Mutational analysis of a minibinder against a Spirosoma YCII-related protein

The target was a YCII-related domain-containing protein from Spirosoma, possibly represented here by a single domain. The binder was an 85-residue minibinder.

Target sequence: MQYIIHAYDHTDPDALDRRMAARPAHFTYVSQLKEKGQFLLGGALLDPAGKMIGSMLMLNMETEDQLNEYLKNDPYIVQGVWDTIDVKPFRQANV

Starting binder sequence: SLNLNFKEVKKLARKIIRVLKLILKETTNEDAIEQIEWLIEKLTAILKGGEKGAAKRFEILYNSFVAFPVIYPGDVSEPLKILNQ

Co-folded model of the target and the binder:
């Protein structure tokens, strides 16, 4: 099952610093998921000025347990970068 | 835990900034540019500030710098030689 994640960072003055400090660990973790075929696409959500304010990820998980493991371990979750996390089952259009 | 005094922190911070500036000149990778500019900004603030809390803030930046190759897969071997000076 594919899943779309829309996550938004906290809005306190230190929020971007927490993201930047955690970012290498997040890249490592997501690269490991990519090697397993579990990460398909992702990147930063930007405000109109180009500042990073959140993330989008498209995941490919064979089981709900794999999704739940992801939600426990992403460095952006563990290190308090993301405030809100929206997860939806997703079906990519064939175009 | 790096166990560095403030003089050692500043010396290493200056070397890291030089490394980062050399990498910045050679890359168009947006993820790397964002990380480099953030690191340079925060390391520069350590150099301009006082000793209080500097070692703890530096440790966070140092860990991010050591992990930098995760964000930027390019060859950084030449700039990294500065750390051995």
């Amino acid at each position: 099952m594919q899943y779309i994640i829309h996550a938004y960072d906290h809005t306190d003055p230190d929020a971007l610093d927490r993201r930047m400090a955690a970012r290498p660990a997040h890249f490592t973790y997501v690269s490991q998921l990519k090697e397993k075929g579990q990460f398909l696409l992702g990147g930063a959500l930007l405000d109109p000025a180009g500042k990073m304010i959140g993330s989008m990820l498209m995941l490919n998980m064979e089981t709900e347990d794999q999704l739940n493991e992801y939600l426990k371990n992403d460095p952006y979750i563990v290190q308090g970068v993301w405030d809100t996390i929206d997860v939806k089952p997703f079906r990519q259009a064939n175009v | 835990s790096l166990n560095l005094n403030f003089k050692e922190v500043k010396k290493l911070a200056r070397k890291i900034i030089r490394v980062l500036k050399l990498i910045l000149k050679e890359t168009t990778n947006e993820d790397a540019i964002e990380q480099i500019e953030w690191l340079i900004e925060k390391l520069t603030a350590i150099l301009k500030g006082g000793e209080k809390g500097a070692a703890k803030r530096f440790e966070i930046l140092y860990n991010s710098f050591v992990a930098f190759p995760v964000i930027y897969p390019g060859d950084v071997s030449e700039p990294l030689k500065i750390l051995n000076q």

The site comprised the target's helical residues D17, M20, A21, R23, P24, A25, F27 and T28, together with M52 in a loop. It offered two charged side chains amid a largely nonpolar surface, and the binder approached it with helices 2 and 3. Each trial mutated the binder and was compared with the parent sequence, meaning the best design up to that point. All structures and outcomes were computed by a model, not measured in an assay.

Trial 1. W38->K, in helix 2, caused a large predicted loss. The tryptophan had lain against target M20 and A21 while hydrogen bonding to D17, and without it the model could not place the binder reliably. Lysine could in principle pair with D17, but it probably could not replace the broad nonpolar face of the indole ring.

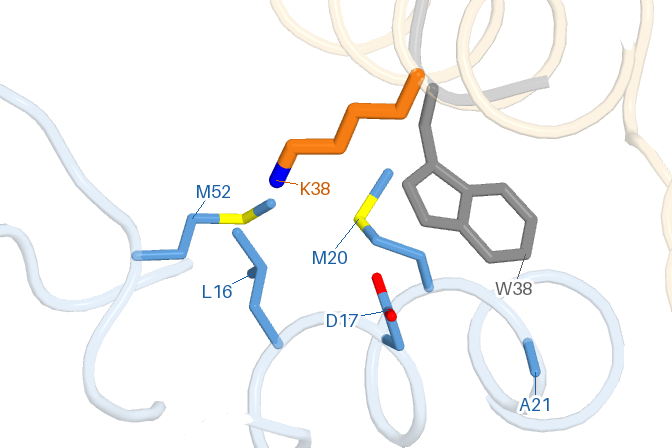
W38->K laid onto the parent's pose near target D17, M20 and A21, with the old side chain in gray, the new one in orange and target residues in blue. The close-ups each come from a single predicted structure, whose polar contacts are dashed; the text counts only contacts that most of the models share.

Trial 2. Q35->L, also in helix 2, underperformed in silico. The glutamine had formed hydrogen bonds with target R23 and the backbone of M20. Leucine, which has no polar side-chain atoms, only grazed M20, and binder D31 also lost its backbone hydrogen bond to R23. The position appeared to need hydrogen bonding more than hydrophobic bulk.

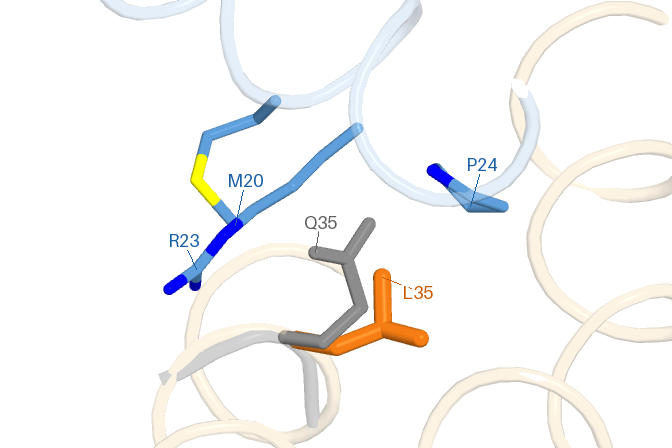
Q35->L beside target M20, R23 and P24.

Trial 3. S64->I, in helix 3, left predicted affinity about unchanged. The serine had only brushed target M20 and P24, whereas isoleucine rested against A21 and P24. Binder Q35 and Y72 gained nonpolar contacts, but A67 left P24 and V70 left F27 and T28. The gains and losses may have cancelled, and the mutation was not kept.

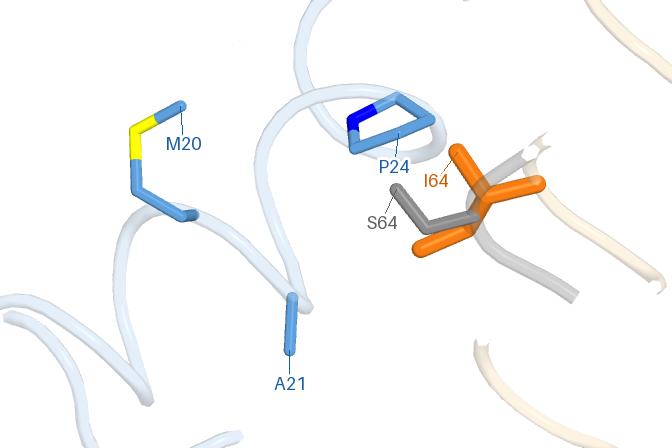
S64->I beside target M20, A21 and P24.

Trial 4. D31->A and E34->N, made together in helix 2, sharply decreased predicted affinity. Both acidic residues had formed salt bridges with target R23. A31 retained only the contact with F27, and N34 offered R23 a neutral hydrogen bond, while binder A67 and V70 lost contact with P24 and T28, respectively. Removing the negative charge around the arginine was the likely cause, although the two mutations could not be judged separately.

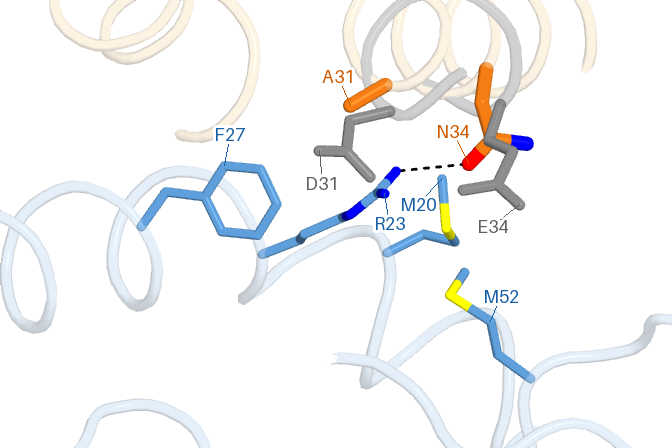
D31->A and E34->N with target M20, R23, F27 and M52.

Trial 5. The combination of Q35->F and W38->I was expected to be a much weaker binder. No dependable binding arrangement emerged. Neither new side chain could reproduce the original hydrogen bonds to target D17, M20 and R23, and isoleucine offered less surface than tryptophan. Either mutation might have accounted for the result.

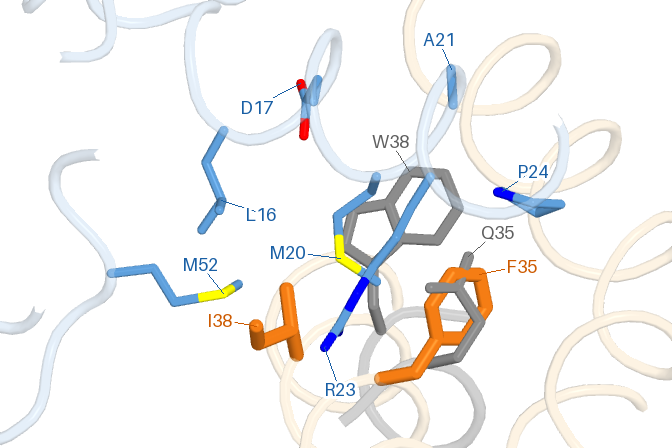
Q35->F and W38->I near target D17, M20, A21, R23 and P24.

Trial 6. Q35->N outperformed the parent sequence in silico. Asparagine, shorter by one methylene, preserved the hydrogen bonds to target R23 and the M20 backbone and also nestled against R23 and P24. Binder D31 came to lie against R23 and E34 against M20, and S64 gained a hydrogen bond to the A21 backbone. D31 gave up its backbone hydrogen bond, and V70 left F27 and T28. The shorter amide plausibly allowed a closer fit, and this variant became the parent sequence.

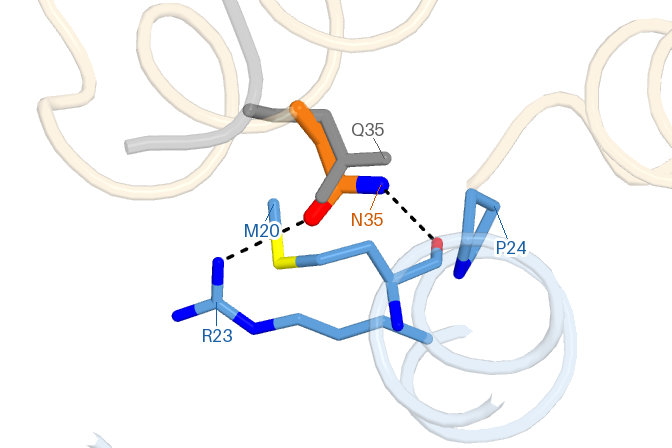
Q35->N beside target M20, R23 and P24.

Trial 7. N35->R was predicted to be severely harmful. The asparagine had fitted among target M20, R23 and P24, and with arginine in its place the binder's position became uncertain. A long, positive side chain would probably crowd this space and repel R23. Of the residues tried at position 35, only the amides suited it.

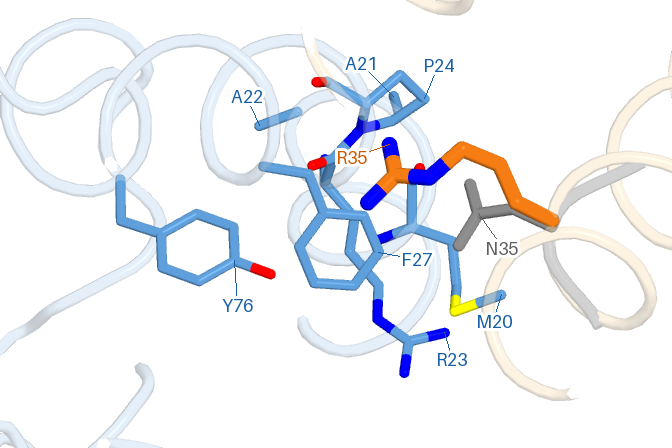
N35->R laid onto the parent's pose near target M20, R23, P24 and F27.

Trial 8. S64->L produced a large predicted loss. Leucine still touched target A21 but could not make the serine's hydrogen bond to its backbone. The binder shifted, separating E34 from target M20 and A67 from P24 and A25, although D31 regained its backbone hydrogen bond to R23. Isoleucine had been tolerated here in trial 3, before the serine's hydrogen bond existed. The difference may have reflected the closer fit with N35, or the different shapes of leucine and isoleucine.

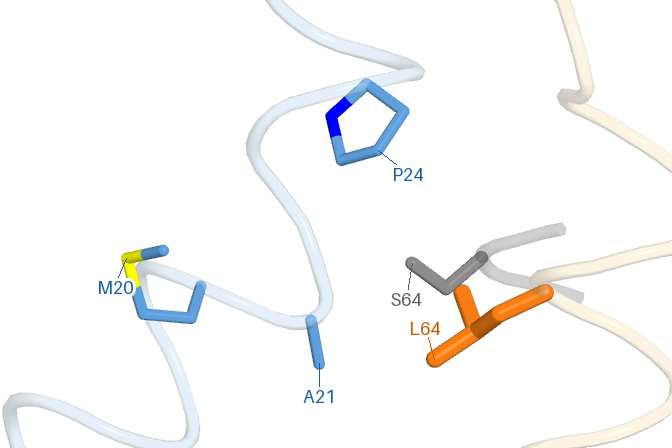
S64->L beside target M20, A21 and P24.

Trial 9. P69->K with I71->V, both in helix 3, was predicted to be harmless but brought no gain. K69 gave up the proline's contact with target P24, while V71 reached P24 and T28 as well as F27, which the isoleucine had already touched. Binder F68 also met P24, and A67 lost a backbone hydrogen bond to T28. This region seemed able to exchange contacts at little cost. Neither mutation was retained.

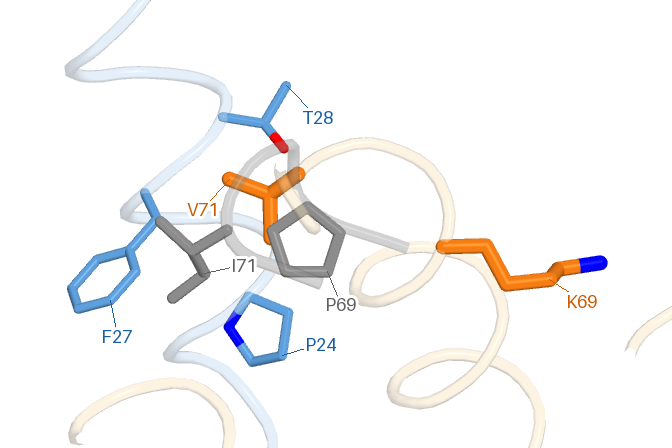
P69->K and I71->V near target P24, F27 and T28, with the old binder laid onto the new pose.

Trial 10. With E34->K, predicted affinity fell steeply. The glutamate had lain along target M20 and formed a salt bridge with R23, whereas lysine made only glancing contact with M20. The binder moved, and A67 and P69 lost their interactions with target T28 and P24, respectively. Charge reversal beside R23 was the likely cause, in agreement with trial 4.

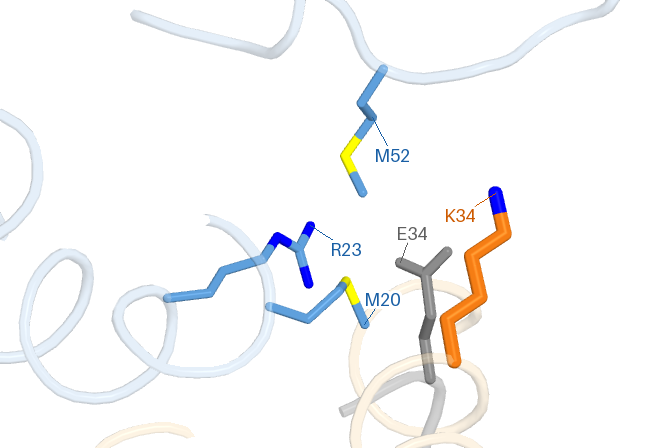
E34->K with target M20, R23 and M52.

Trial 11. I60->F, in helix 3, was expected to be a weaker binder. The isoleucine had just reached target A21, and the larger ring lay against both R18 and A21. However, binder A67 lost its backbone hydrogen bond to T28. Added bulk may have disturbed the seating of helix 3, though the contacts alone did not establish this.

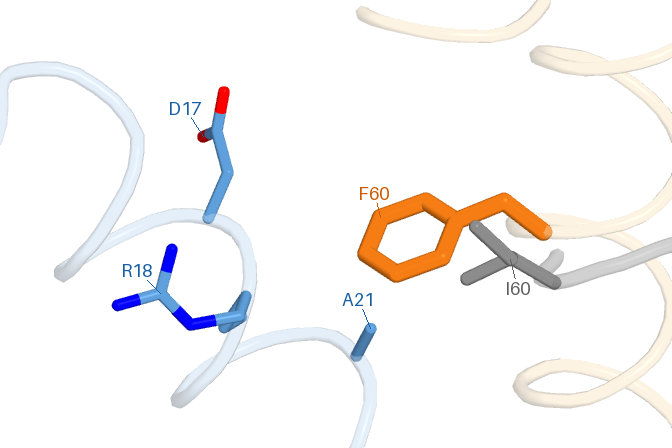
I60->F near target D17, R18 and A21.

Trial 12. L39->Y, in helix 2, performed about as well as the parent sequence in silico. The leucine had made no consistent contact with the target, and tyrosine only skimmed P24. Binder N35 fitted less closely against R23, A67 lost its hydrogen bond to T28, and P69 left P24, all without evident cost. The parent sequence was unchanged.

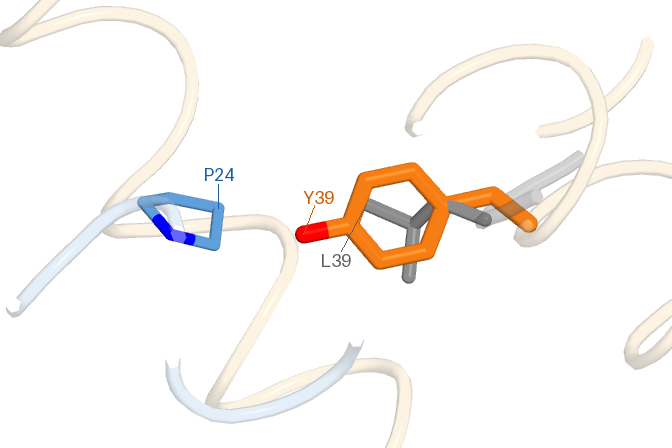
L39->Y near target P24.

Trial 13. D31->E combined with A67->I decreased predicted affinity. E31 remained against target R23 and F27 but no longer formed the salt bridge, suggesting that length mattered as well as charge. I67 still covered P24 and A25 but lacked the backbone hydrogen bond to T28, and binder E34 lost contact with M20. The loss could not be assigned to either mutation alone.

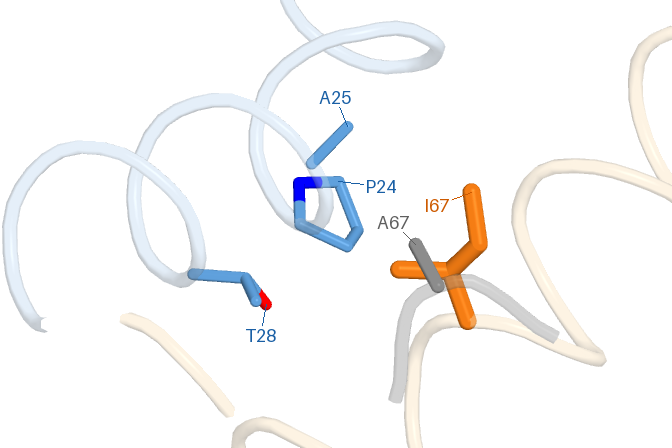
A67->I beside target P24, A25 and T28.

Trial 14. I23->V, in binder helix 1, was neutral in silico. Neither side chain made sustained contact with the target, and the interface was essentially unaltered, as might be anticipated for a conservative change away from the site. The mutation was not carried forward.

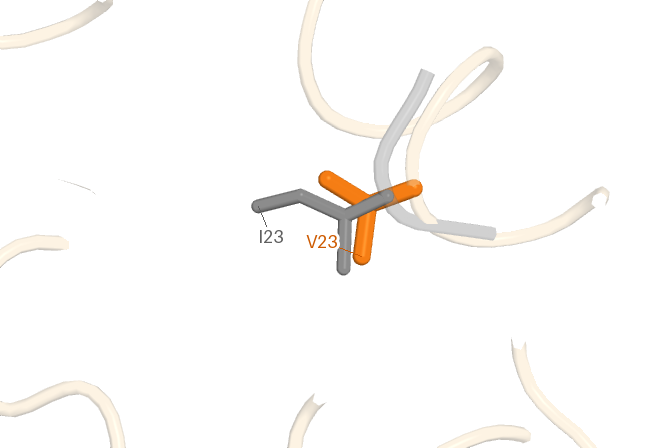
I23->V, with no target residue near enough to be drawn.

Trial 15. L39->Y together with I71->A gave a predicted gain. Y39 again only skimmed target P24. The small A71 settled against P24 instead of F27, and binder Y72 took up contact with F27. As in trial 12, A67 lost its hydrogen bond to T28 and P69 left P24. Because L39->Y alone had been neutral in the same parent sequence, the gain pointed to I71->A, alone or in concert with the tyrosine, perhaps by giving helix 3 room to settle. Both mutations entered the parent sequence.

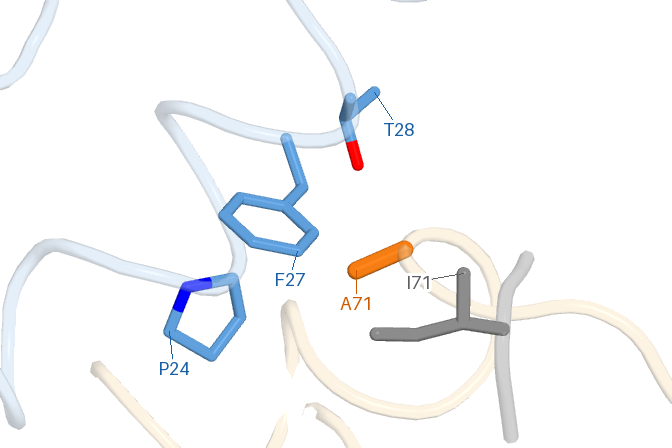
I71->A near target P24, F27 and T28, with the old binder laid onto the new pose.

Trial 16. I23->V, repeated in the new parent sequence, underperformed in silico. The position still lay away from the target, yet binder N35 lost its hydrogen bond to target R23, while V70 gained contact with T28. An indirect effect through the binder's fold was possible, but the contacts did not explain why the same mutation had been neutral earlier.

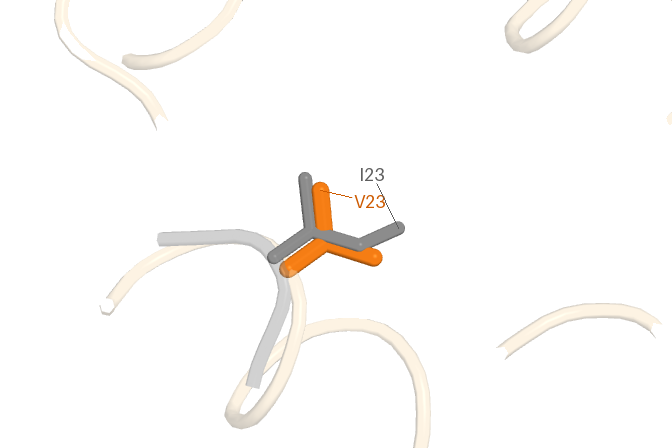
I23->V in the parent sequence carrying Y39 and A71, with no target residue close enough to show.

Trial 17. K56->A, in helix 3, had no appreciable effect on predicted affinity. Neither lysine nor alanine engaged the target in a lasting way, so this positive charge appeared to contribute little to the interface. The parent sequence kept its lysine.

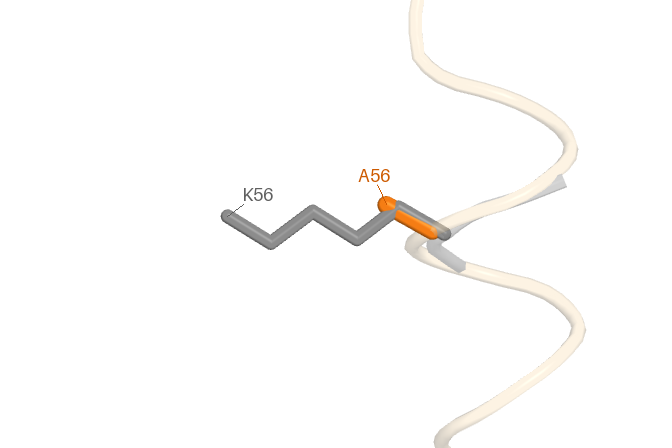
K56->A, with no target residue within drawing range.

Trial 18. E59->D in helix 3, paired with P73->R in the following loop, was predicted to be harmful. Position 59 stayed clear of the target with either acid. Unlike the proline, R73 reached the target and formed a salt bridge with its E35. Binder A71 gained a backbone hydrogen bond to T28, while binder N35 fitted less closely against R23. The new contacts did not explain the loss, which may have arisen from a looser loop or from aspartate's lower helix propensity.

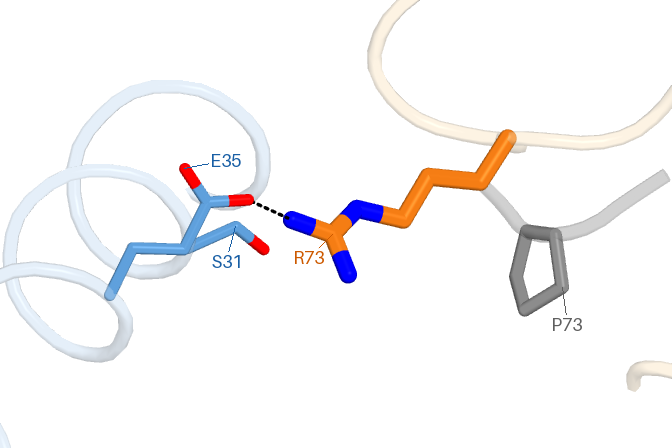
P73->R near target S31 and E35.

Trial 19. P69->T, in helix 3, increased predicted affinity. Neither residue maintained contact with the target in this background. Binder N35 lost its close fit against R23 and P24 while keeping its hydrogen bonds, and Y72 left F27, so the contacts did not account for the gain. Replacing a proline, which lacks a backbone NH, may have relieved strain in the helix, although P69->K had brought no net gain alongside I71->V. The mutation was kept.

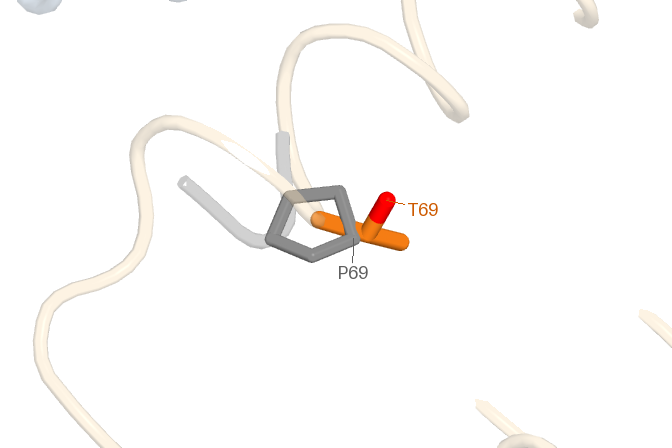
P69->T, with no target residue near enough to appear.

The best design overall carried Q35->N, L39->Y, P69->T and I71->A. It far outperformed the starting sequence in silico, and its interface was modelled with confidence.

Final binder sequence: SLNLNFKEVKKLARKIIRVLKLILKETTNEDAIENIEWYIEKLTAILKGGEKGAAKRFEILYNSFVAFTVAYPGDVSEPLKILNQ

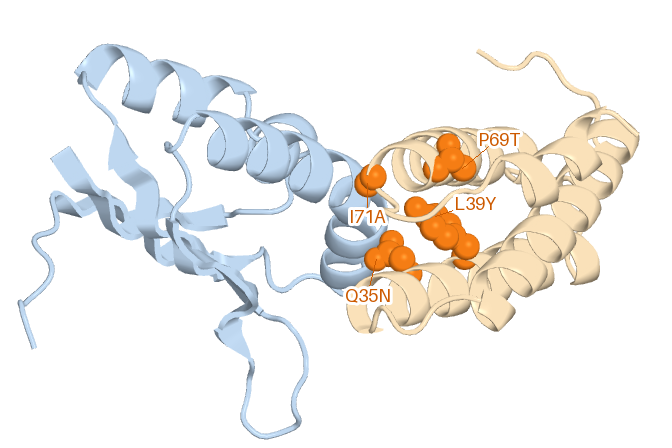
The final complex, with the target in pale blue, the binder in pale orange and the side chains that differ from the start as orange spheres.

The predictions favored an interface carried mainly by binder helix 2. Target R23 was best served by acidic residues, aspartate at binder position 31 and glutamate at 34, and by a short amide at 35 that also hydrogen bonded to the M20 backbone. Tryptophan at 38 covered target M20 and A21 and hydrogen bonded to D17. Binder K42 formed a salt bridge with D17, although its importance was not tested.

On helix 3, the predictions favored serine at 64 to meet the backbone of target A21, and alanine at 71 beside P24, which the unmutated F68 also covered. Threonine was preferred over proline at 69, and tyrosine at 39 was tolerated. The predictions disfavored positive charge at 34, 35 or 38, nonpolar side chains at 35, and phenylalanine at 60 or leucine at 64. Extra contacts at the edge of the site did not reliably help, and the better designs all preserved the charge pairing and hydrogen bonds around target D17, M20 and R23.